Substitutions in a minibinder against an Actinomycetes cold shock domain-containing protein

The chemical problem at this site was that greasy and charged side chains lay close together. A binder had to cover nonpolar surface, largely on the target's helices, without burying the neighboring acids and bases unpaired. The target was a cold shock domain-containing protein from Actinomycetes, and the binder had 63 residues and two helices.

Target sequence: MAVTGRVVRFDDTRGYGFVAPDSGGEDVFLHANDLAVDKHLIAPGVLVEFEIGRGDKGLKAMSVRLAEPAHAAKVKVEEKRPDLLTRDEFLRETTEALIAAAPSVTGEQIVAIRNRFAVVARSHGWIDN

Starting binder: MTEEERRRERALRRLLRLSKLFQLVREEMERDPDVDPETKEIFRAVDRYQREKAERFLRRLAA

The two are predicted to dock like this:
Amino acid sequence: MAVTGRVVRFDDTRGYGFVAPDSGGEDVFLHANDLAVDKHLIAPGVLVEFEIGRGDKGLKAMSVRLAEPAHAAKVKVEEKRPDLLTRDEFLRETTEALIAAAPSVTGEQIVAIRNRFAVVARSHGWIDN
Amino acid sequence: MTEEERRRERALRRLLRLSKLFQLVREEMERDPDVDPETKEIFRAVDRYQREKAERFLRRLAA
Repeated sequence: MAVTGRVVRFDDTRGYGFVAPDSGGEDVFLHANDLAVDKHLIAPGVLVEFEIGRGDKGLKAMSVRLAEPAHAAKVKVEEKRPDLLTRDEFLRETTEALIAAAPSVTGEQIVAIRNRFAVVARSHGWIDN
Repeated sequence: MTEEERRRERALRRLLRLSKLFQLVREEMERDPDVDPETKEIFRAVDRYQREKAERFLRRLAA
């Protein structure tokens, strides 16, 4: 009944996307209303489990949830938080993104912007302290 | 699952988390009327950069 697949794309603003079934075949339509999880957890490459239903425009994904192998159930028991970023990875990735995407920023601006990212990340529990 | 596959999956999850973080911060800056347009553009640029990086990684995995 349930099948697994990976999200090909998902437009968070428009609330729709597509899932590529592991079994192959055409991408299956995904609407935010058919998600059983927070839509902000859905991104390209995320493995999901869903039911295939029939809509007017073809197949659609229903009851879409994150695929949870037996190992993931063990992780849920130990921790209910999202995956954490390491401190080193956080600093490296934010600095690299600033240098690459906004090369006119000063070193002082880089520090200030990284601090802003850190505040947001910590408020969500995303950085491993 | 092999150790290499586990390593790639962890990297992917962290990359997606970073992409989401950049998105949220950009949205916060967009909503703040006290943030000047140049600063908003910096956050737009880094959000785009990180999102494209995550998408390139995913395309390699899907190929």

All structures and binding effects described here were predicted by computation, and none was measured in a laboratory. Substitutions always refer to the binder. Each mutant was built from and compared with the baseline, meaning the best design up to that point.

1. The binder with R17K was predicted to match the baseline. On the first helix, R17 had hydrogen bonded to the backbone of target D83 and rested against target L85 and W126. Lysine kept only the W126 contact, so a long, positive side chain apparently sufficed without that hydrogen bond. The baseline stayed unchanged.

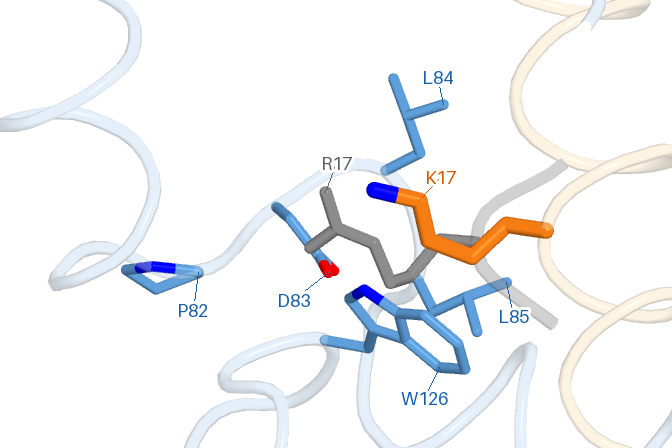
R17K near target D83, L85 and W126, with the old side chain in gray, the new one in orange and target residues in blue. Only one of the repeated predictions is pictured each time, with dashes for its possible hydrogen bonds; the discussion ignores those that don't recur across predictions.

2. R17T+K20R+V25L+Y49I rendered the binder far less potent in the prediction. No reliable binding pose emerged, so only the old contacts could be examined. R17 and K20 had flanked target W126, V25 had met target F117 and V120, and Y49 had covered target A97, A100 and A101. Reshaping both helices may have spoiled the fit, but no single substitution could be blamed. All were discarded.

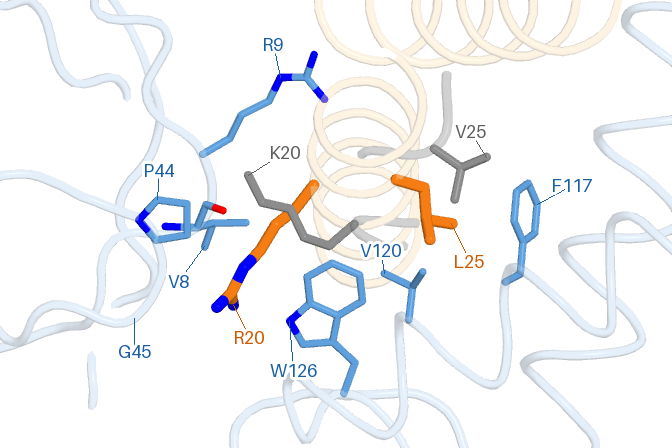
K20R and V25L, with target P44, F117, V120 and W126.

3. Modeling suggested that, upon R13A, the binder retained its affinity. R13 had formed a salt bridge with target D83. Alanine still touched that residue, in a shifted pose, but could not pair with its charge. The bridge seemed dispensable, perhaps because water competes well for exposed charges. R13 was retained.

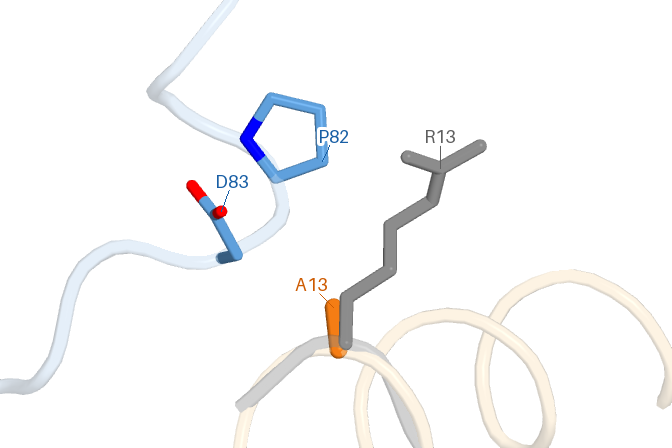
R13A near target P82 and D83, with the old binder laid onto the new pose.

4. F43V against the baseline was a predicted tie. F43, on the second helix, had leaned on target I113 and F117, whereas valine merely grazed I113. Elsewhere, binder T39 reached I113, D32 paired with target R116 and E38 hydrogen bonded to target Q109, while binder L21 lost F117 and R17 lost L85. These changes may have canceled out. F43 stayed.

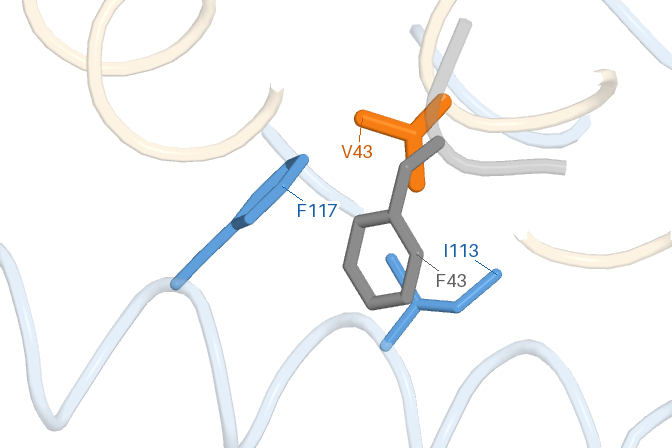
F43V beside target I113 and F117.

5. Given R17K+L21F+E28D+V46P, the binder was expected to bind far worse, and it could not be placed reliably on the target. L21 had sat among target F90, F117, V120, A121 and W126, E28 had paired with target R116, and V46 had touched target L98. Since R17K alone was tolerated, suspicion fell on the others. Proline could have disrupted the second helix, phenylalanine could have crowded the hydrophobic patch, and aspartate has less reach than glutamate. None was kept.

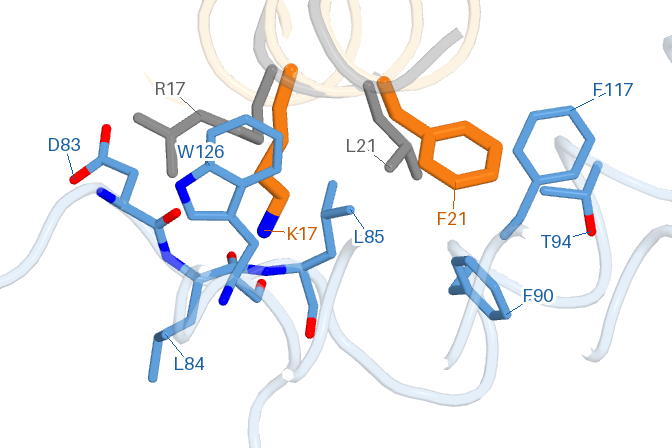
L21F and R17K near target D83, F90, F117 and W126, with the mutant laid onto the earlier design's pose.

6. The mutant L16F+L24K+E28M was classed as affinity-reducing in the model. F16 reached target V8 and P44, improving on leucine's marginal contact, but K24 only brushed target H124, where L24 had lain against both H124 and W126. M28 exchanged the salt bridge with target R116 for contact with target V120, and the pose moved. Putting charge on an aromatic surface while removing a charge pair plausibly outweighed the added contacts. The set was dropped.

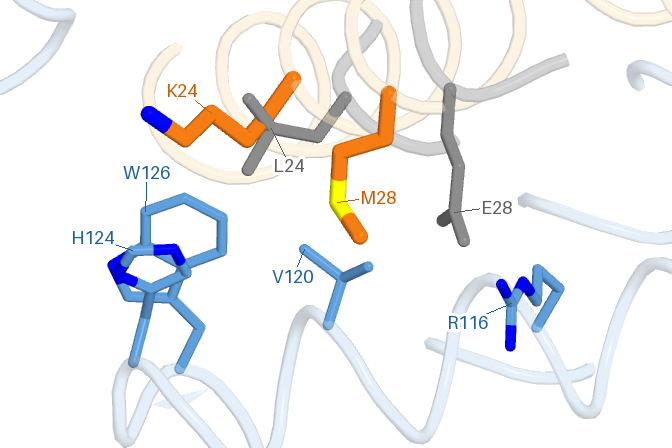
L24K and E28M, with target R116, V120, H124 and W126.

7. The binder with F22A+E28V+Y49F was predicted to underperform the baseline badly, with no dependable pose. F22 had contacted target T94, A97 and F117, and alanine removed most of that side chain. Valine could not replace E28's charge pairing with target R116, and Y49 lost its hydroxyl beside the target's alanine-rich stretch. Any of these could have contributed, and the baseline stood.

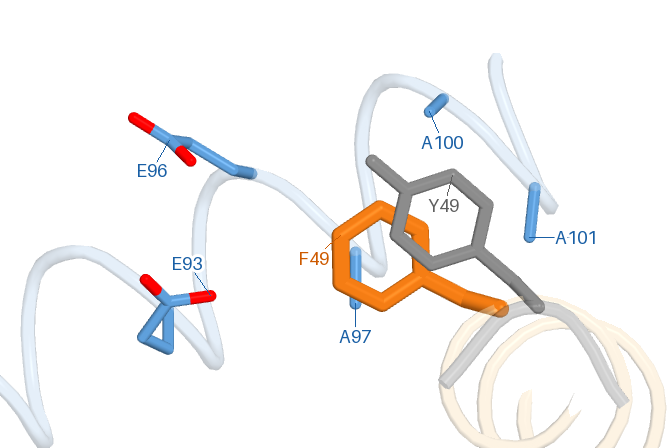
Y49F near target A97, A100 and A101, with the mutant laid onto the earlier design's pose.

8. R10I+A11R+M29Y+Q50M made the binder more potent in the model. Positions 10 and 11 had lacked steady contacts. Now I10 met target P82, and R11 formed a salt bridge with target E93, despite lying near the like-charged target R92. Y29 rested on target R116 as methionine had, and M50 remained peripheral. The pose shifted, and binder L21 lost target F90. The new contacts on the first helix offered a plausible explanation, though none was isolated. This mutant became the baseline.

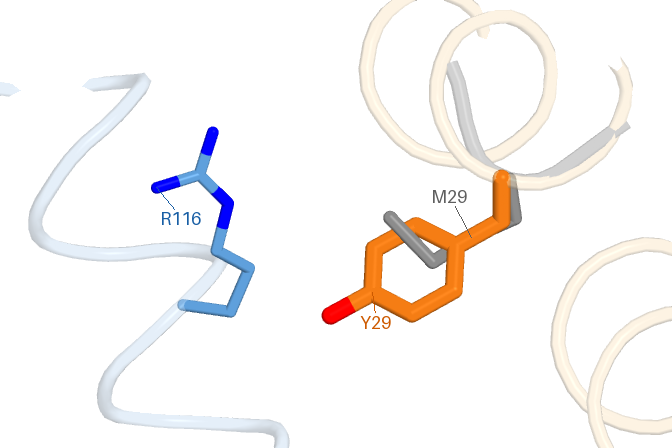
M29Y beside target R116, with the old binder laid onto the new pose.

9. With R14Q, the binder's modeled affinity held steady. R14 had hydrogen bonded to the backbone of target P82 and L84 and paired with target E89. Glutamine gave up those bonds but still touched target D83 and L85. In the shifted pose, binder L18 and L21 reached target F90, so nonpolar contact may have compensated. The substitution was not adopted here.

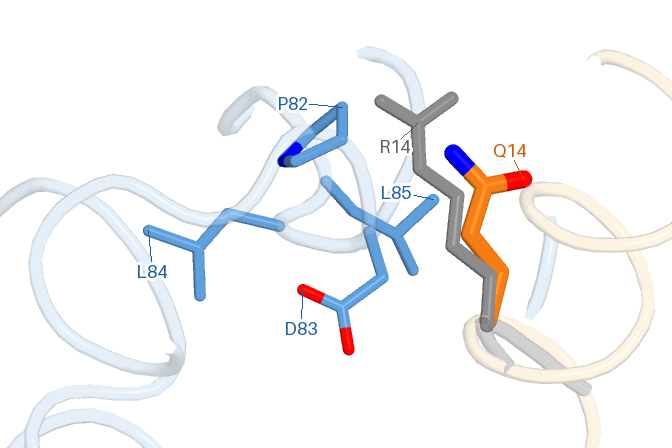
R14Q along target P82, D83, L84 and L85, with the old binder laid onto the new pose.

10. L15Q against the baseline gave the predicted advantage to the baseline. Both leucine and glutamine made only glancing contact with target E93. The pose moved and binder K53 lost its salt bridge with target E96, but that had also happened harmlessly with R14Q. The contacts did not explain the decline. L15 stayed.

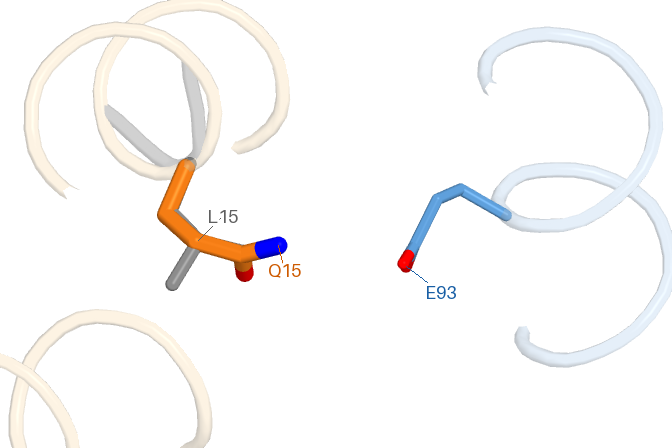
L15Q near target E93, with the old binder laid onto the new pose.

11. If given L24I, the binder would likely bind no differently. Leucine had touched target H124 and W126, and isoleucine kept only W126. Unlike the earlier lysine, it preserved a nonpolar surface against the tryptophan, which may have been enough. The baseline kept leucine.

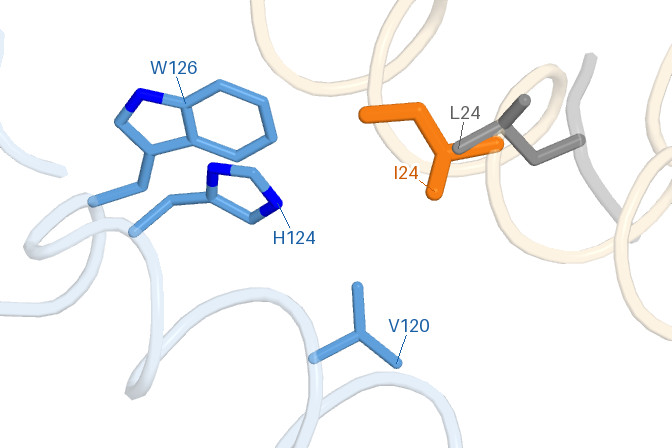
L24I, with target V120, H124 and W126.

12. The prediction for R17N+K20A+M50E+E55L was strongly affinity-reducing. In this baseline R17 paired with target D83 and lay on target W126, but asparagine lost the bridge and scarcely reached the ring. A20 still touched W126, E50 put an acid against the nonpolar target A97, and L55 found target V8 and D27. Shortening residue 17 and poorly accommodating the new acid were both credible causes. Nothing was carried forward.

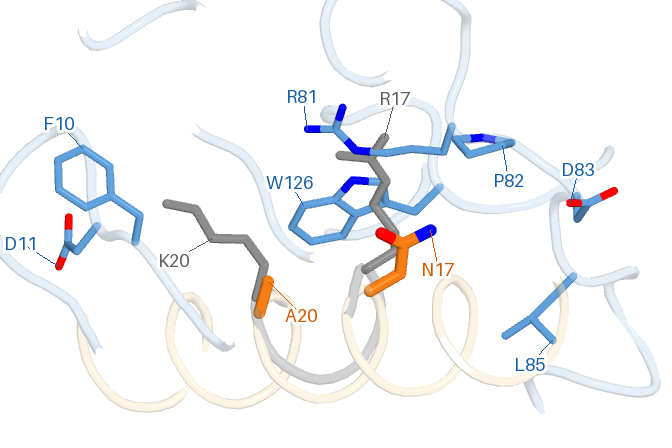
R17N and K20A, with target R81, D83, L85 and W126.

13. The binder with R14Q+L21V+E38T was predicted to outbind the baseline. V21 kept leucine's contacts with target F117, V120, A121 and W126 using a smaller side chain. Q14 touched only target L85, and residue 38 had no steady contact before or after. Binder L18 gained target F90, K20 gained P44 and V46 gained A97. Because R14Q alone had been neutral, better seating around valine was an attractive inference, although E38T or the combination could have mattered. All three entered the baseline.

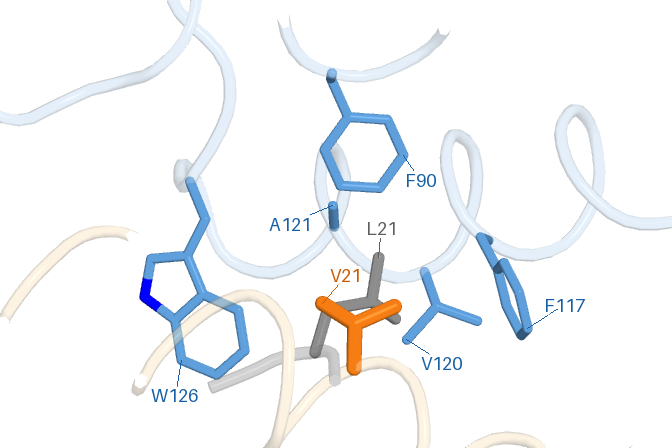
L21V among target F90, F117, V120, A121 and W126.

14. K20W+V21F+V25Y+A62Y left the binder much less potent by prediction. The aromatics kept the old contacts, with W20 adding target A43 and F21 adding target F90, while Y25 stayed on target F117 and V120. Y62 found no steady partner. However, binder V46 lost target A97 and F117, suggesting that bulk on the first helix had pushed the second out of place. The mutant was discarded.

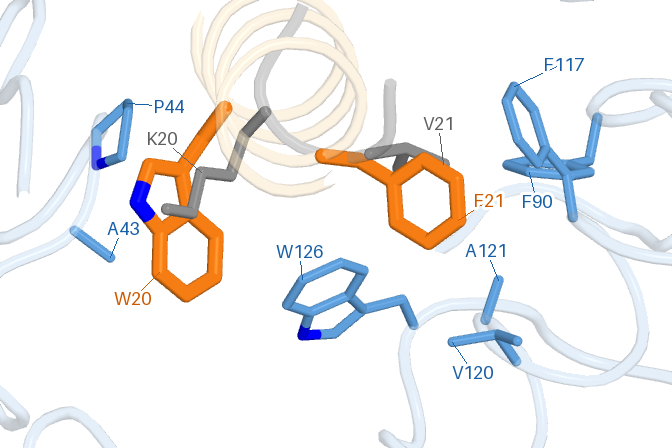
V21F and K20W, with target A43, P44, F90, F117 and W126.

15. Modeling suggested that, upon L18M, the binder gained affinity. Methionine touched the same target residues as leucine, namely L85, F90 and E93. As the only substitution, it earned the credit, but the contacts did not reveal why. Its flexible, unbranched chain may have followed that surface more closely. M18 joined the baseline.

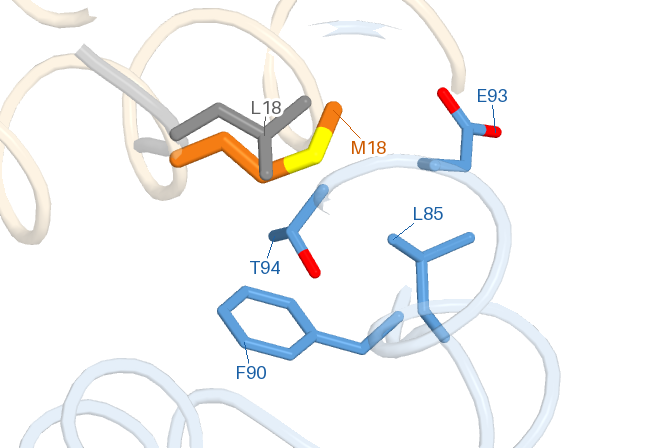
L18M beside target L85, F90, E93 and T94.

16. F22V against the baseline gave the computed advantage to the mutant. Valine relinquished target T94 and A97 but kept F117. Meanwhile, binder E9 paired with target R6, L16 met P44 and M50 settled on A97, although binder V46 lost F117. Removing the ring may have let the binder sit better while leaving enough side chain to cover F117, which the earlier alanine might have lacked. V22 was carried forward.

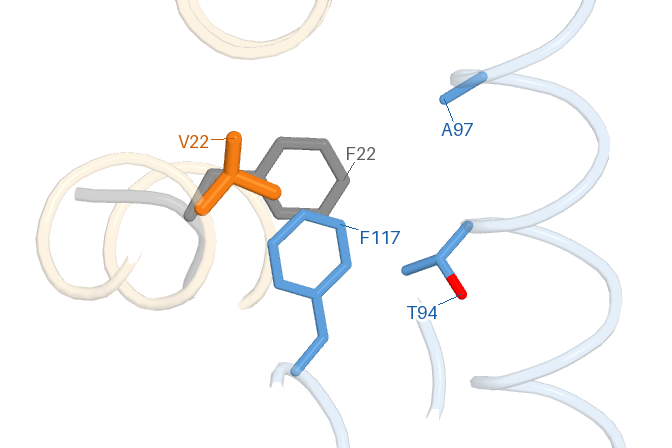
F22V near target T94, A97 and F117.

17. Given Q14S+L16V+R17E+E28L, the binder was expected to bind far worse. S14 still touched target L85, but V16 lost target P44 and G45. E17 paired with target R81 in place of D83 and left W126, while L28 gave up the salt bridge with target R116. The pose shifted as well. Losing contacts along so much of the first helix probably outweighed the new charge pairing, and the baseline was unchanged.

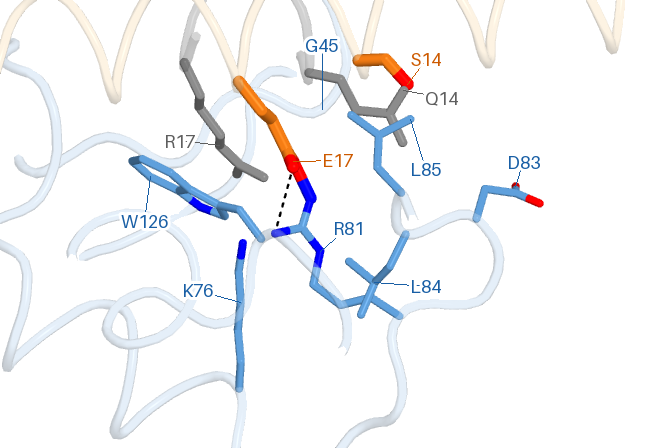
R17E and Q14S, with target R81, D83, L85 and W126.

18. V21A was classed as affinity-neutral in the prediction. Alanine kept target A121 and W126 but no longer reached F117 or V120. As the pose shifted, binder L24 picked up W126 and V46 regained F117, so neighbors apparently covered for the missing bulk. Valine was retained.

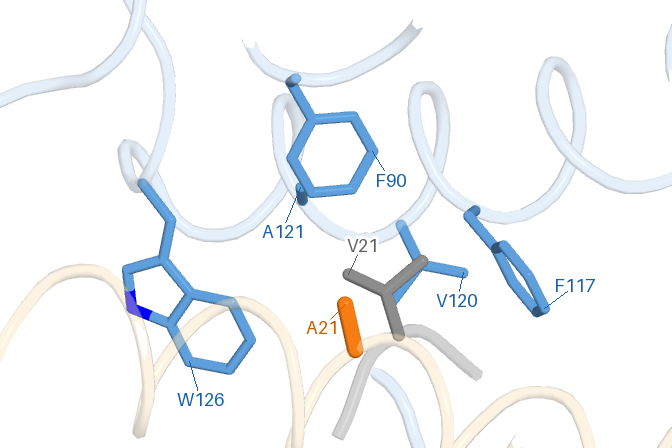
V21A among target F117, V120, A121 and W126.

The best design was mutant 16, carrying R10I+A11R+R14Q+L18M+L21V+F22V+M29Y+E38T+Q50M relative to the start. It was predicted to bind far better than the starting binder, with a confidently modeled interface.

Final binder: MTEEERRREIRLRQLLRMSKVVQLVREEYERDPDVDPTTKEIFRAVDRYMREKAERFLRRLAA

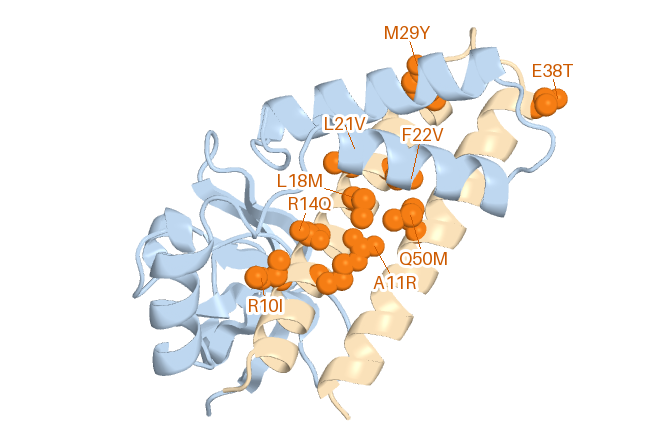
The whole final complex, with the target in pale blue, the binder in pale orange and side chains that differ from the start as orange spheres.

Overall, the predictions favored modestly sized hydrophobic side chains against target F117, V120, A121 and W126, supplied by binder V21, V22, L24 and V25, with M18 over target L85 and F90. The clearest single gains came from methionine at 18 and valine at 22. On the second helix, binder I42, F43, V46 and Y49 covered the target surface from A97 to F117, although position 43 tolerated valine.

Around that core, the favored designs had a long positive residue at binder position 17 near target D83 and W126, glutamate at 28 facing target R116, and arginine at 11 facing target E93. Support for these came mostly from combined substitutions, while the salt bridges from binder R13 and R14 were individually expendable. The predictions argued against glutamine at 15 and, less directly, against crowding positions 20, 21 and 25 with aromatics, placing charge at 24, shortening or reversing the charge at 17, replacing E28, or putting proline in the second helix.